Tuning a nanobody against an OmpR/PhoB-type domain

A valine at the very end of the target chain is the landmark of this site, offering both a hydrophobic side chain and exposed backbone. The target is an OmpR/PhoB-type domain-containing protein from Bacillota, and the binder is a nanobody. All structures and binding effects here come from computation, not measurement.

Target sequence: MDSNARTASIDGCELKLKNKEFELLLFLLRHPNQVFSREDLYEMIWGLESMGDNITVAVHINRLREKIEKDPSEPEYIQTVWGVGYRLRIV

Starting nanobody: QVQLQESGGGLVQAGGSLRLSCAVSGSTDNIYATGWYRQAPGKQREFVASILSNGTTDYRDSVKGRFTISRDNAKNTVYLQMNSLKPEDTAVYYCNAVELVVGEYFHLRRYWGQGTQVTVSS

The two are predicted to dock like this:
Amino acid sequence: MDSNARTASIDGCELKLKNKEFELLLFLLRHPNQVFSREDLYEMIWGLESMGDNITVAVHINRLREKIEKDPSEPEYIQTVWGVGYRLRIV
Amino acid sequence: QVQLQESGGGLVQAGGSLRLSCAVSGSTDNIYATGWYRQAPGKQREFVASILSNGTTDYRDSVKGRFTISRDNAKNTVYLQMNSLKPEDTAVYYCNAVELVVGEYFHLRRYWGQGTQVTVSS
């Protein structure tokens, strides 16, 4: 059941972020420029006891990019550090 | 709204120094981060330095040790001290700021200054 979404304004554009999209973005905002592996992000957002996989993280990163990046294929906010994970470059 | 005004650019010989200023005005209570980007003609805009509201700084590798970002909270002004300048540092330097509000609603907005030219002659 996924009826919850948070209304957001990003660079003057209103959009809706689903709960896990918002939690992921907020986590990265609280730790800017720090690189987190898919496994770390899964643990932090979905919890240590969850039996999912880190594909869930990649899907959510892609959904965030589609909503907040001018060009999701060349992201300026949510960056991939190849071989390591993801980070938020906000400035 | 947030307004940014850069100053301090100019022409300097290689090896010299410049100090850029970015005055931040308007609704500044929720400024999470400020920083500097630069863009040379025909090139993509690139990150130079940032300072978070908690004082944490970050730098592009090629400027580490030569550039220092700092903030004067009383003046709402961010500085970029640029030492040991090289011709490769020639660019328009842009100040930017990030406003972040987290509460009943989520608000994230980036603001950009108009830029200040830095030219380093050999």

Residues are numbered sequentially along each chain, not by an antibody scheme. The nanobody's framework and all three CDR loops gather around that valine, the target's V91. CDR3 also runs along the target strand from R6 to I10 and reaches a helix bearing F22, L25, L26 and L29. Each round mutates the best design so far and is compared with it, and mutations carry forward only if the prediction improves.

Q: Does Y105→E do anything to binding at all?

A: Not really, it's predicted to be neutral. This CDR3 tyrosine only grazes the target's T7, and the glutamate only grazes the target's R6, so there seems little to lose. The binder's R110 picks up contacts with the target's D11 and V91, without a net gain.

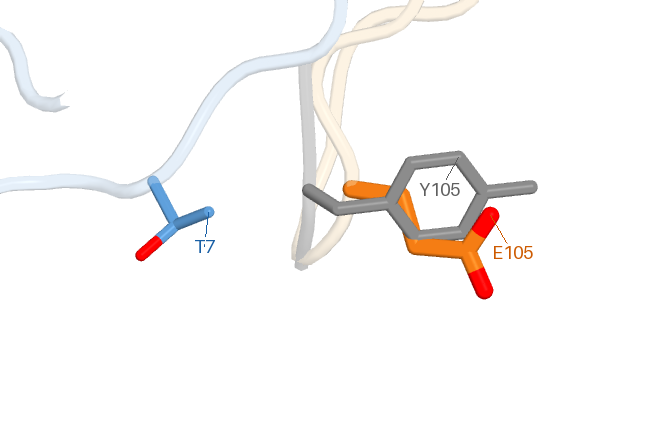
Y105→E beside the target's T7, with the old side chain gray, the new one orange and target residues blue. Only one of the repeated predictions is pictured each time, with dashes for its possible hydrogen bonds; some don't hold up in repeat predictions, and the text doesn't count them.

Q: Does the D58→N variant represent an improvement?

A: No, a large predicted regression. In CDR2, D58 hydrogen-bonds to the target's N33 and forms a salt bridge with its R89. The variant cannot be placed confidently on the target. Asparagine is similar in size but neutral, which suggests that the charge matters.

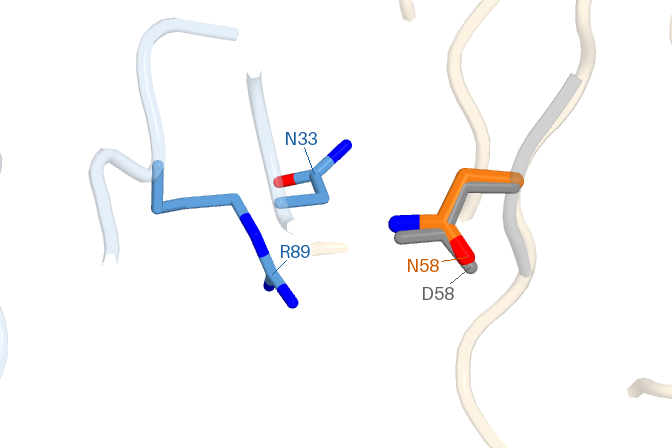
D58→N overlaid on the earlier design's pose, with the target's N33 and R89.

Q: Does R110→D damage binding?

A: It does; predicted binding suffers badly, and no reliable pose emerges. R110 in CDR3 forms a salt bridge with the target's E76, hydrogen-bonds to and rests against Y77, and bonds to D11 through its backbone. Aspartate would put a negative charge near two acidic target residues, probably repelling them.

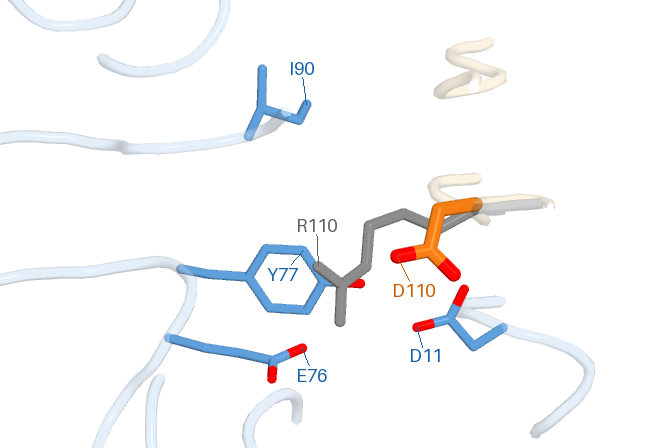
R110→D overlaid on the earlier design's pose, with the target's D11, E76, Y77 and I90.

Q: If we introduce D58→N/F106→Y, should we expect the binder to improve?

A: No, expect a steep decline, with no dependable pose. F106 in CDR3 lies among the target's A8, I10, F22, L25 and L29, a hydrophobic patch that may not welcome a hydroxyl. But D58→N is very costly alone, so the tyrosine's own effect is unknown.

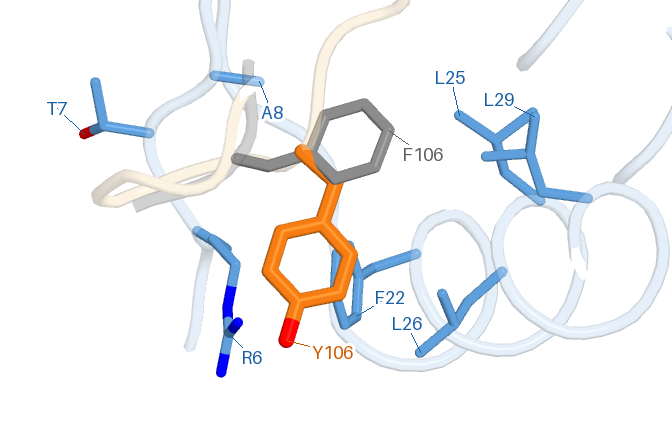
F106→Y overlaid on the earlier design's pose, with target residues including A8, F22, L25 and L29.

Q: Does S50→Y/L108→Q strengthen the binder's hold?

A: No, modelled binding gets much weaker and the pose becomes uncertain. S50 in CDR2 sits against the target's V91, where tyrosine may not fit. L108 in CDR3 contacts the target's I10 and I90, hydrophobic neighbours poorly suited to glutamine. Either mutation could be responsible.

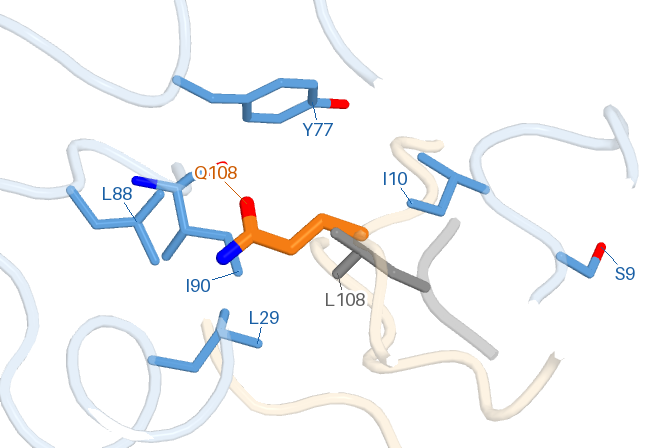
L108→Q overlaid on the earlier design's pose, with target residues including I10, L29 and I90.

Q: Would skipping S50→D/R109→K mean missing a better binder?

A: No, predicted binding falls sharply, without a trustworthy pose. R109 in CDR3 only brushes the target's D11, and lysine keeps its charge. The likelier cause is the aspartate, a negative charge pressed against the target's V91, though this round cannot separate the two.

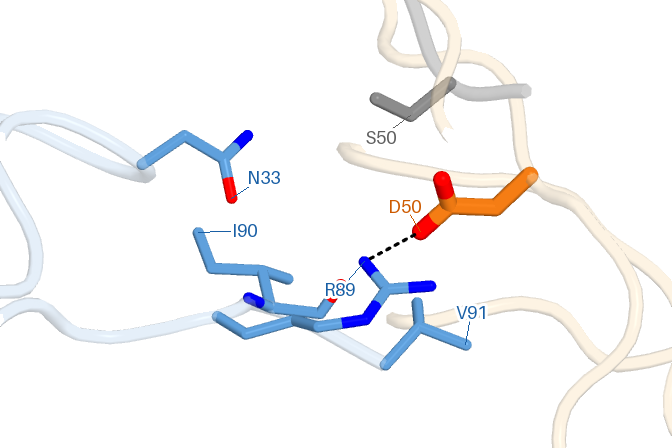
S50→D with the target's N33, R89, I90 and V91.

Q: Does D58→Y/R110→I have any effect on binding?

A: Yes, it is predicted to weaken it greatly, and the model finds no convincing arrangement. The pair removes the charges behind the salt bridges to the target's R89 and E76. Neither an aromatic ring nor a hydrocarbon side chain can replace such a pairing.

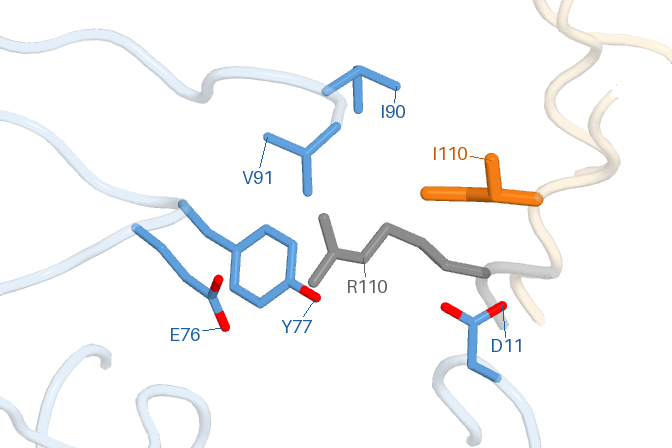
R110→I with target residues including D11, E76 and Y77.

Q: Is the G35→I/R110→N variant an improvement?

A: No, a large computed regression, with its placement unresolved. G35 in CDR1 lies just within reach of the target's V91, and isoleucine may crowd it. Asparagine at 110 lacks the length and charge that arginine offers the target's E76. Both could contribute.

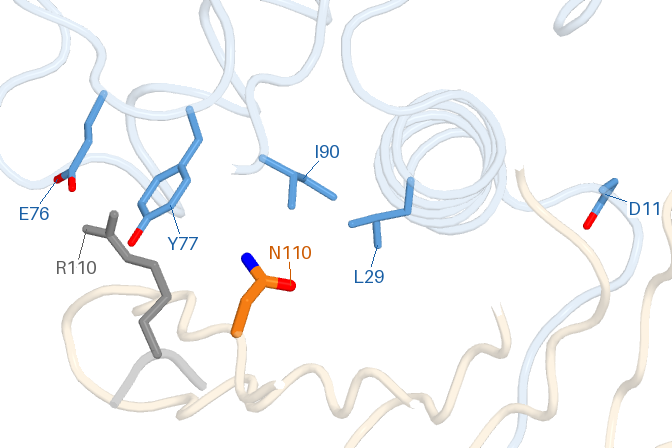
R110→N with target residues including D11, E76 and Y77.

Q: Does G35→R/G103→D harm binding?

A: It does; predicted binding drops heavily and no firm pose remains. Arginine adds bulk and charge beside the target's V91. In CDR3, G103 hydrogen-bonds through its backbone to the target's R6, and the loop may rely on glycine's flexibility there. Neither mutation is tested alone.

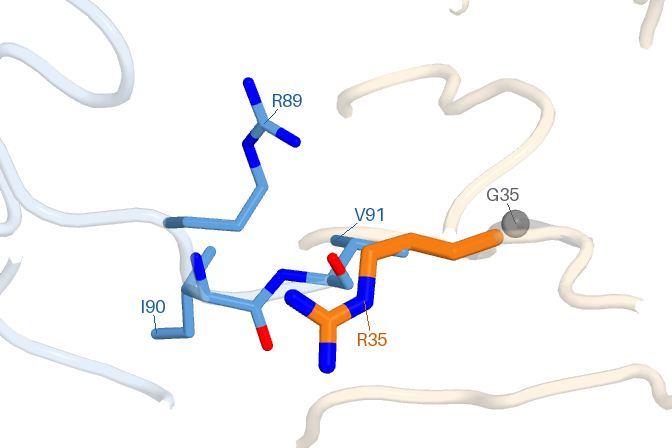
G35→R overlaid on the earlier design's pose, with the target's R89, I90 and V91.

Q: With T34→I/R109→Q, should we expect a better binder?

A: No, expect no meaningful change. Position 34 in CDR1 only skims the target's V91 as either residue. Q109 sits closer against the target's D11 than arginine does and hydrogen-bonds to the backbone of G12, but this brings no predicted gain. The starting design remains the best so far.

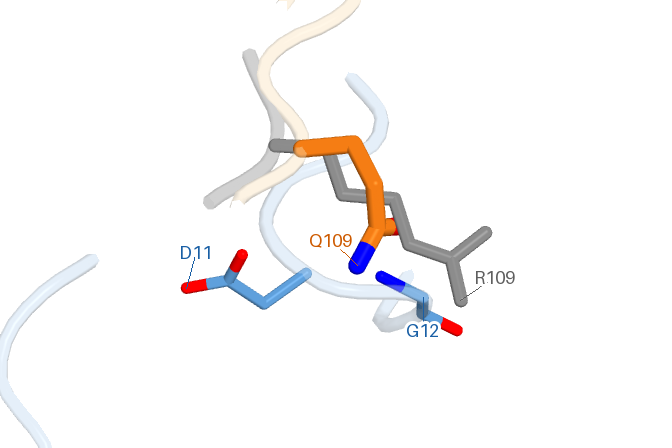
R109→Q with the target's D11 and G12.

Q: Does V102→N tighten the binder's grip?

A: No, predicted binding gets far weaker, and the variant has no reliable placement. V102 in CDR3 rests on L26 of the target's helix. A polar amide probably covers that leucine poorly, and as a lone mutation it points to the value of this small hydrophobic contact.

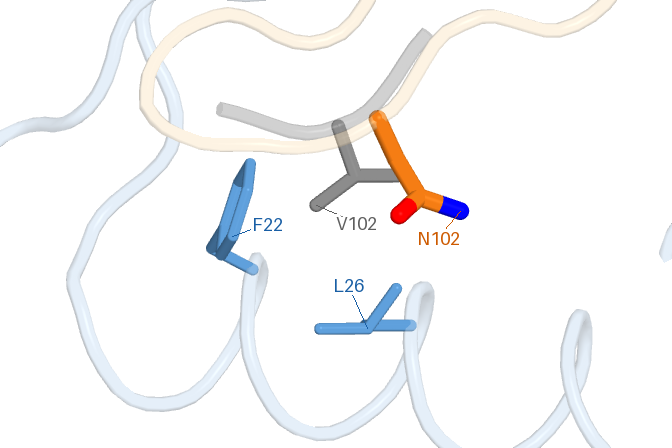
V102→N with the target's F22 and L26.

Q: Would leaving out F106→L mean missing a better binder?

A: Yes, it is predicted to bind better and becomes the best design so far. Leucine keeps the target's A8 and F22 but gives up I10, L25 and L29. Its backbone now pairs with the target's T7 as well as S9, so the smaller side chain may let CDR3 settle along the strand. Elsewhere, the binder's Y32 gains contact with the target's P32, while its A33 loses V91.

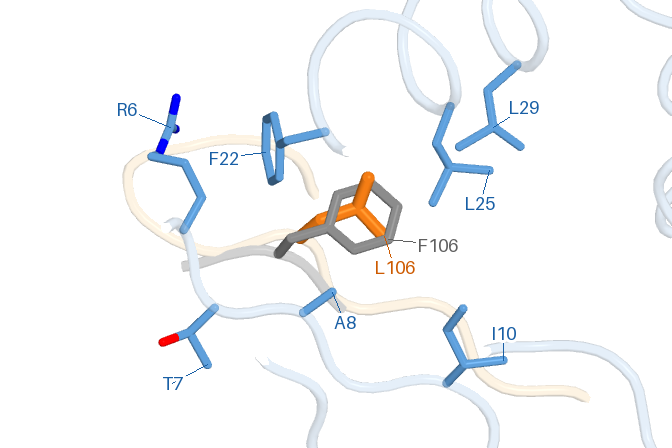
F106→L with target residues including T7, A8, F22, L25 and L29.

Q: Does Y105→R/L108→G change binding at all?

A: Yes, it weakens predicted binding severely and leaves the pose in doubt. Y105 now leans on the target's T7, and arginine would bring positive charge near its R6. Glycine removes the side chain that meets the target's I10 and I90, and may loosen the backbone pairing with S9 and D11. Their separate costs are unknown.

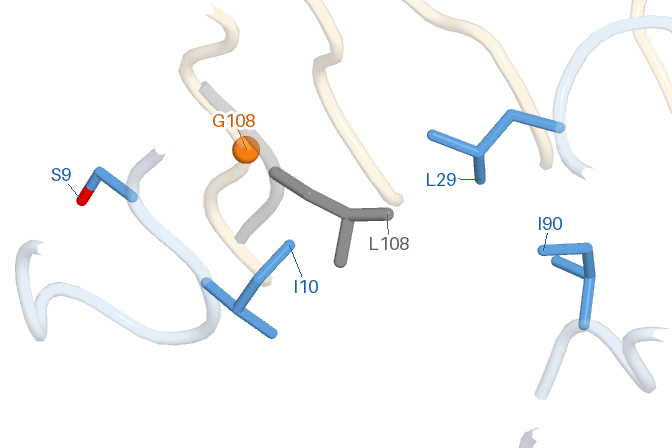
L108→G with the target's S9, I10, L29 and I90.

Q: Does the L52→V/L106→I variant represent an improvement?

A: Yes, a predicted improvement, and both mutations carry forward. In CDR2, valine keeps leucine's contact with the target's P32. I106 retains the backbone bonds to T7 and S9 and adds the target's L25, L26 and L29 to A8 and F22. The binder's A33 and N96 also settle against V91, while its Y32 leaves P32. Better coverage of the helix is a plausible reason, though neither mutation is isolated.

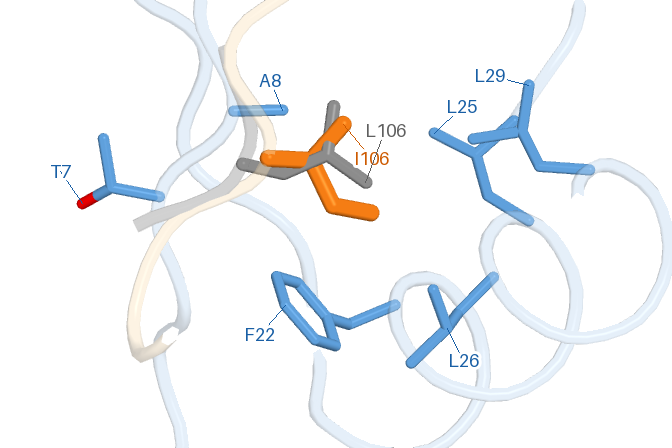
L106→I with the target's T7, A8, F22, L25, L26 and L29.

Q: Does N96→A/L108→I damage binding?

A: It doesn't; predicted binding improves, making this the best design so far. Alanine at the base of CDR3 gives up a hydrogen bond to the backbone of the target's V91 and most contact with it. I108 keeps leucine's contacts and adds the target's L29. The binder's Y37, T56 and D58 gain contacts with the target's E76, N33 and R89 respectively, while its R110 loses a salt bridge with D11. The interface seems to resettle, and the credit belongs to the pair.

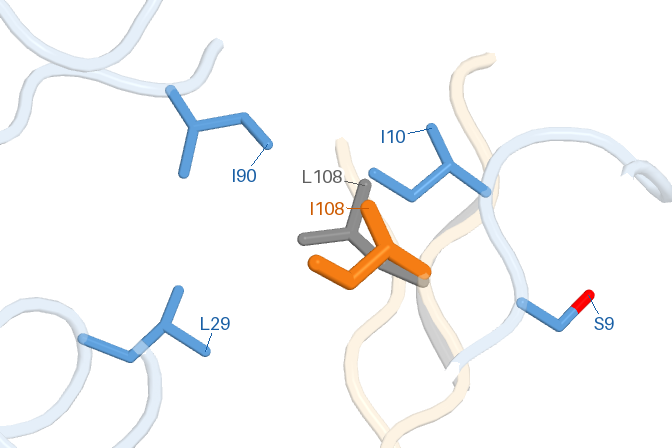
L108→I with the target's S9, I10, L29 and I90.

Q: If we introduce A96→V/I106→V, should we expect improvement?

A: No, expect a decline. V96 restores contact with the target's V91, but the shorter V106 no longer reaches L25, L26 or L29. The binder's R110 regains its salt bridge with D11, while its Y37 loses the target's E76, V98 loses I90 and R110 stops resting on V91. Uncovering the helix may explain part of the loss.

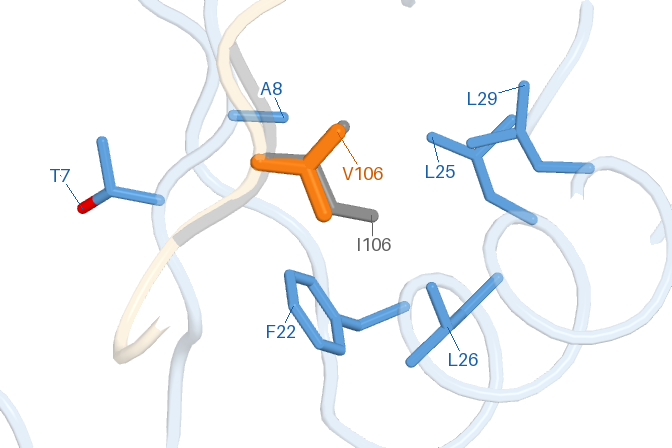
I106→V with the target's T7, A8, F22, L25, L26 and L29.

Q: Does E104→Y/I108→L strengthen the binder's hold?

A: No, modelled binding gets weaker. E104 in CDR3 only brushes the target's R6 and F22, whereas Y104 bonds to R6 through its backbone. Leucine at 108 loses the target's L29, and the binder's T56 leaves N33. This fits a preference for isoleucine at 108, although the tyrosine could also be a cost.

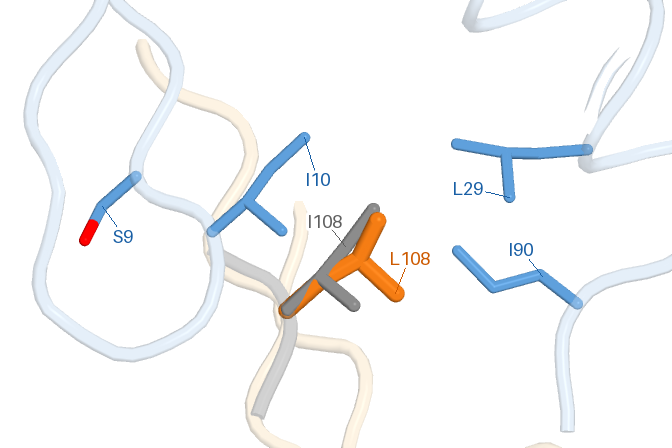
I108→L with the target's S9, I10, L29 and I90.

Q: Would passing over Y105→F/I106→F mean missing a better binder?

A: No, predicted binding declines. F105 makes no lasting contact with the target, where tyrosine rests on T7. F106 touches the target's A8, L17, F22, L25 and L29, but loses L26 and the backbone bond to T7, and the binder's I108 loses L29. Position 105 changes too, but the result agrees with the earlier hint that a ring at 106 hinders strand pairing.

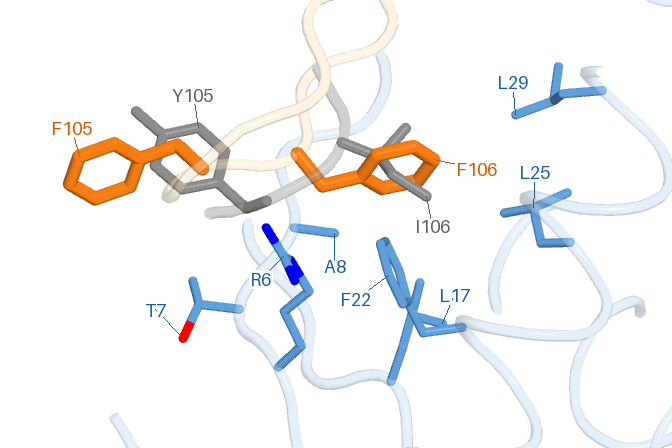
Y105→F/I106→F with target residues including T7, A8, L17, F22, L25 and L29.

The best design overall carries L52→V/N96→A/F106→I/L108→I. It is predicted to bind far better than the start, with a confidently modelled interface.

Final nanobody: QVQLQESGGGLVQAGGSLRLSCAVSGSTDNIYATGWYRQAPGKQREFVASIVSNGTTDYRDSVKGRFTISRDNAKNTVYLQMNSLKPEDTAVYYCAAVELVVGEYIHIRRYWGQGTQVTVSS

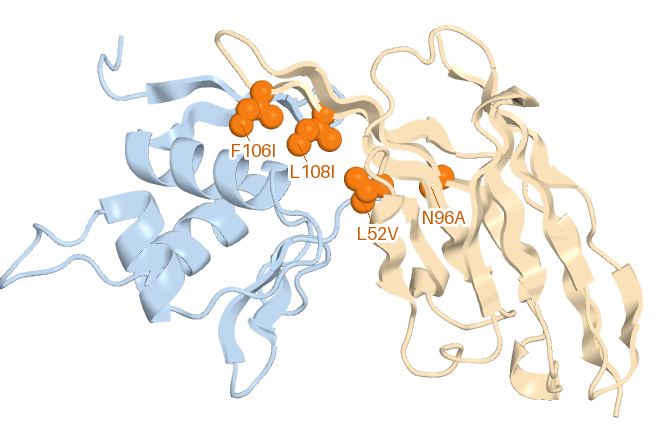
The final complex, with the target pale blue, the binder pale orange and side chains that differ from the start as orange spheres.

Q: What does this target want from a binder?

A: The predictions favor a CDR3 that pairs its backbone with the target's T7, S9 and D11 while covering the neighbouring hydrophobic patch. Binder positions 106 and 108 fare best as isoleucines, which reach the target's helix, and valine at 102 covers L26. Designs with an aromatic ring or a shorter valine at 106, a polar residue at 102, or glutamine or glycine at 108 fare worse, though several of these come only with a second mutation.

They also favor keeping two charges on the binder: aspartate at 58, which in the final design pairs with the target's R87 and R89, and arginine at 110, facing E76 and Y77. The target's V91 is cradled by the binder's A33, Y37, F47, S50 and V98, and the paired rounds suggest keeping 35 and 50 small and uncharged. Positions 34, 105 and 109 look more tolerant. Above all, the predictions favor hydrophobic side chains that fit without disturbing backbone pairing, and an added contact alone is no promise of a gain.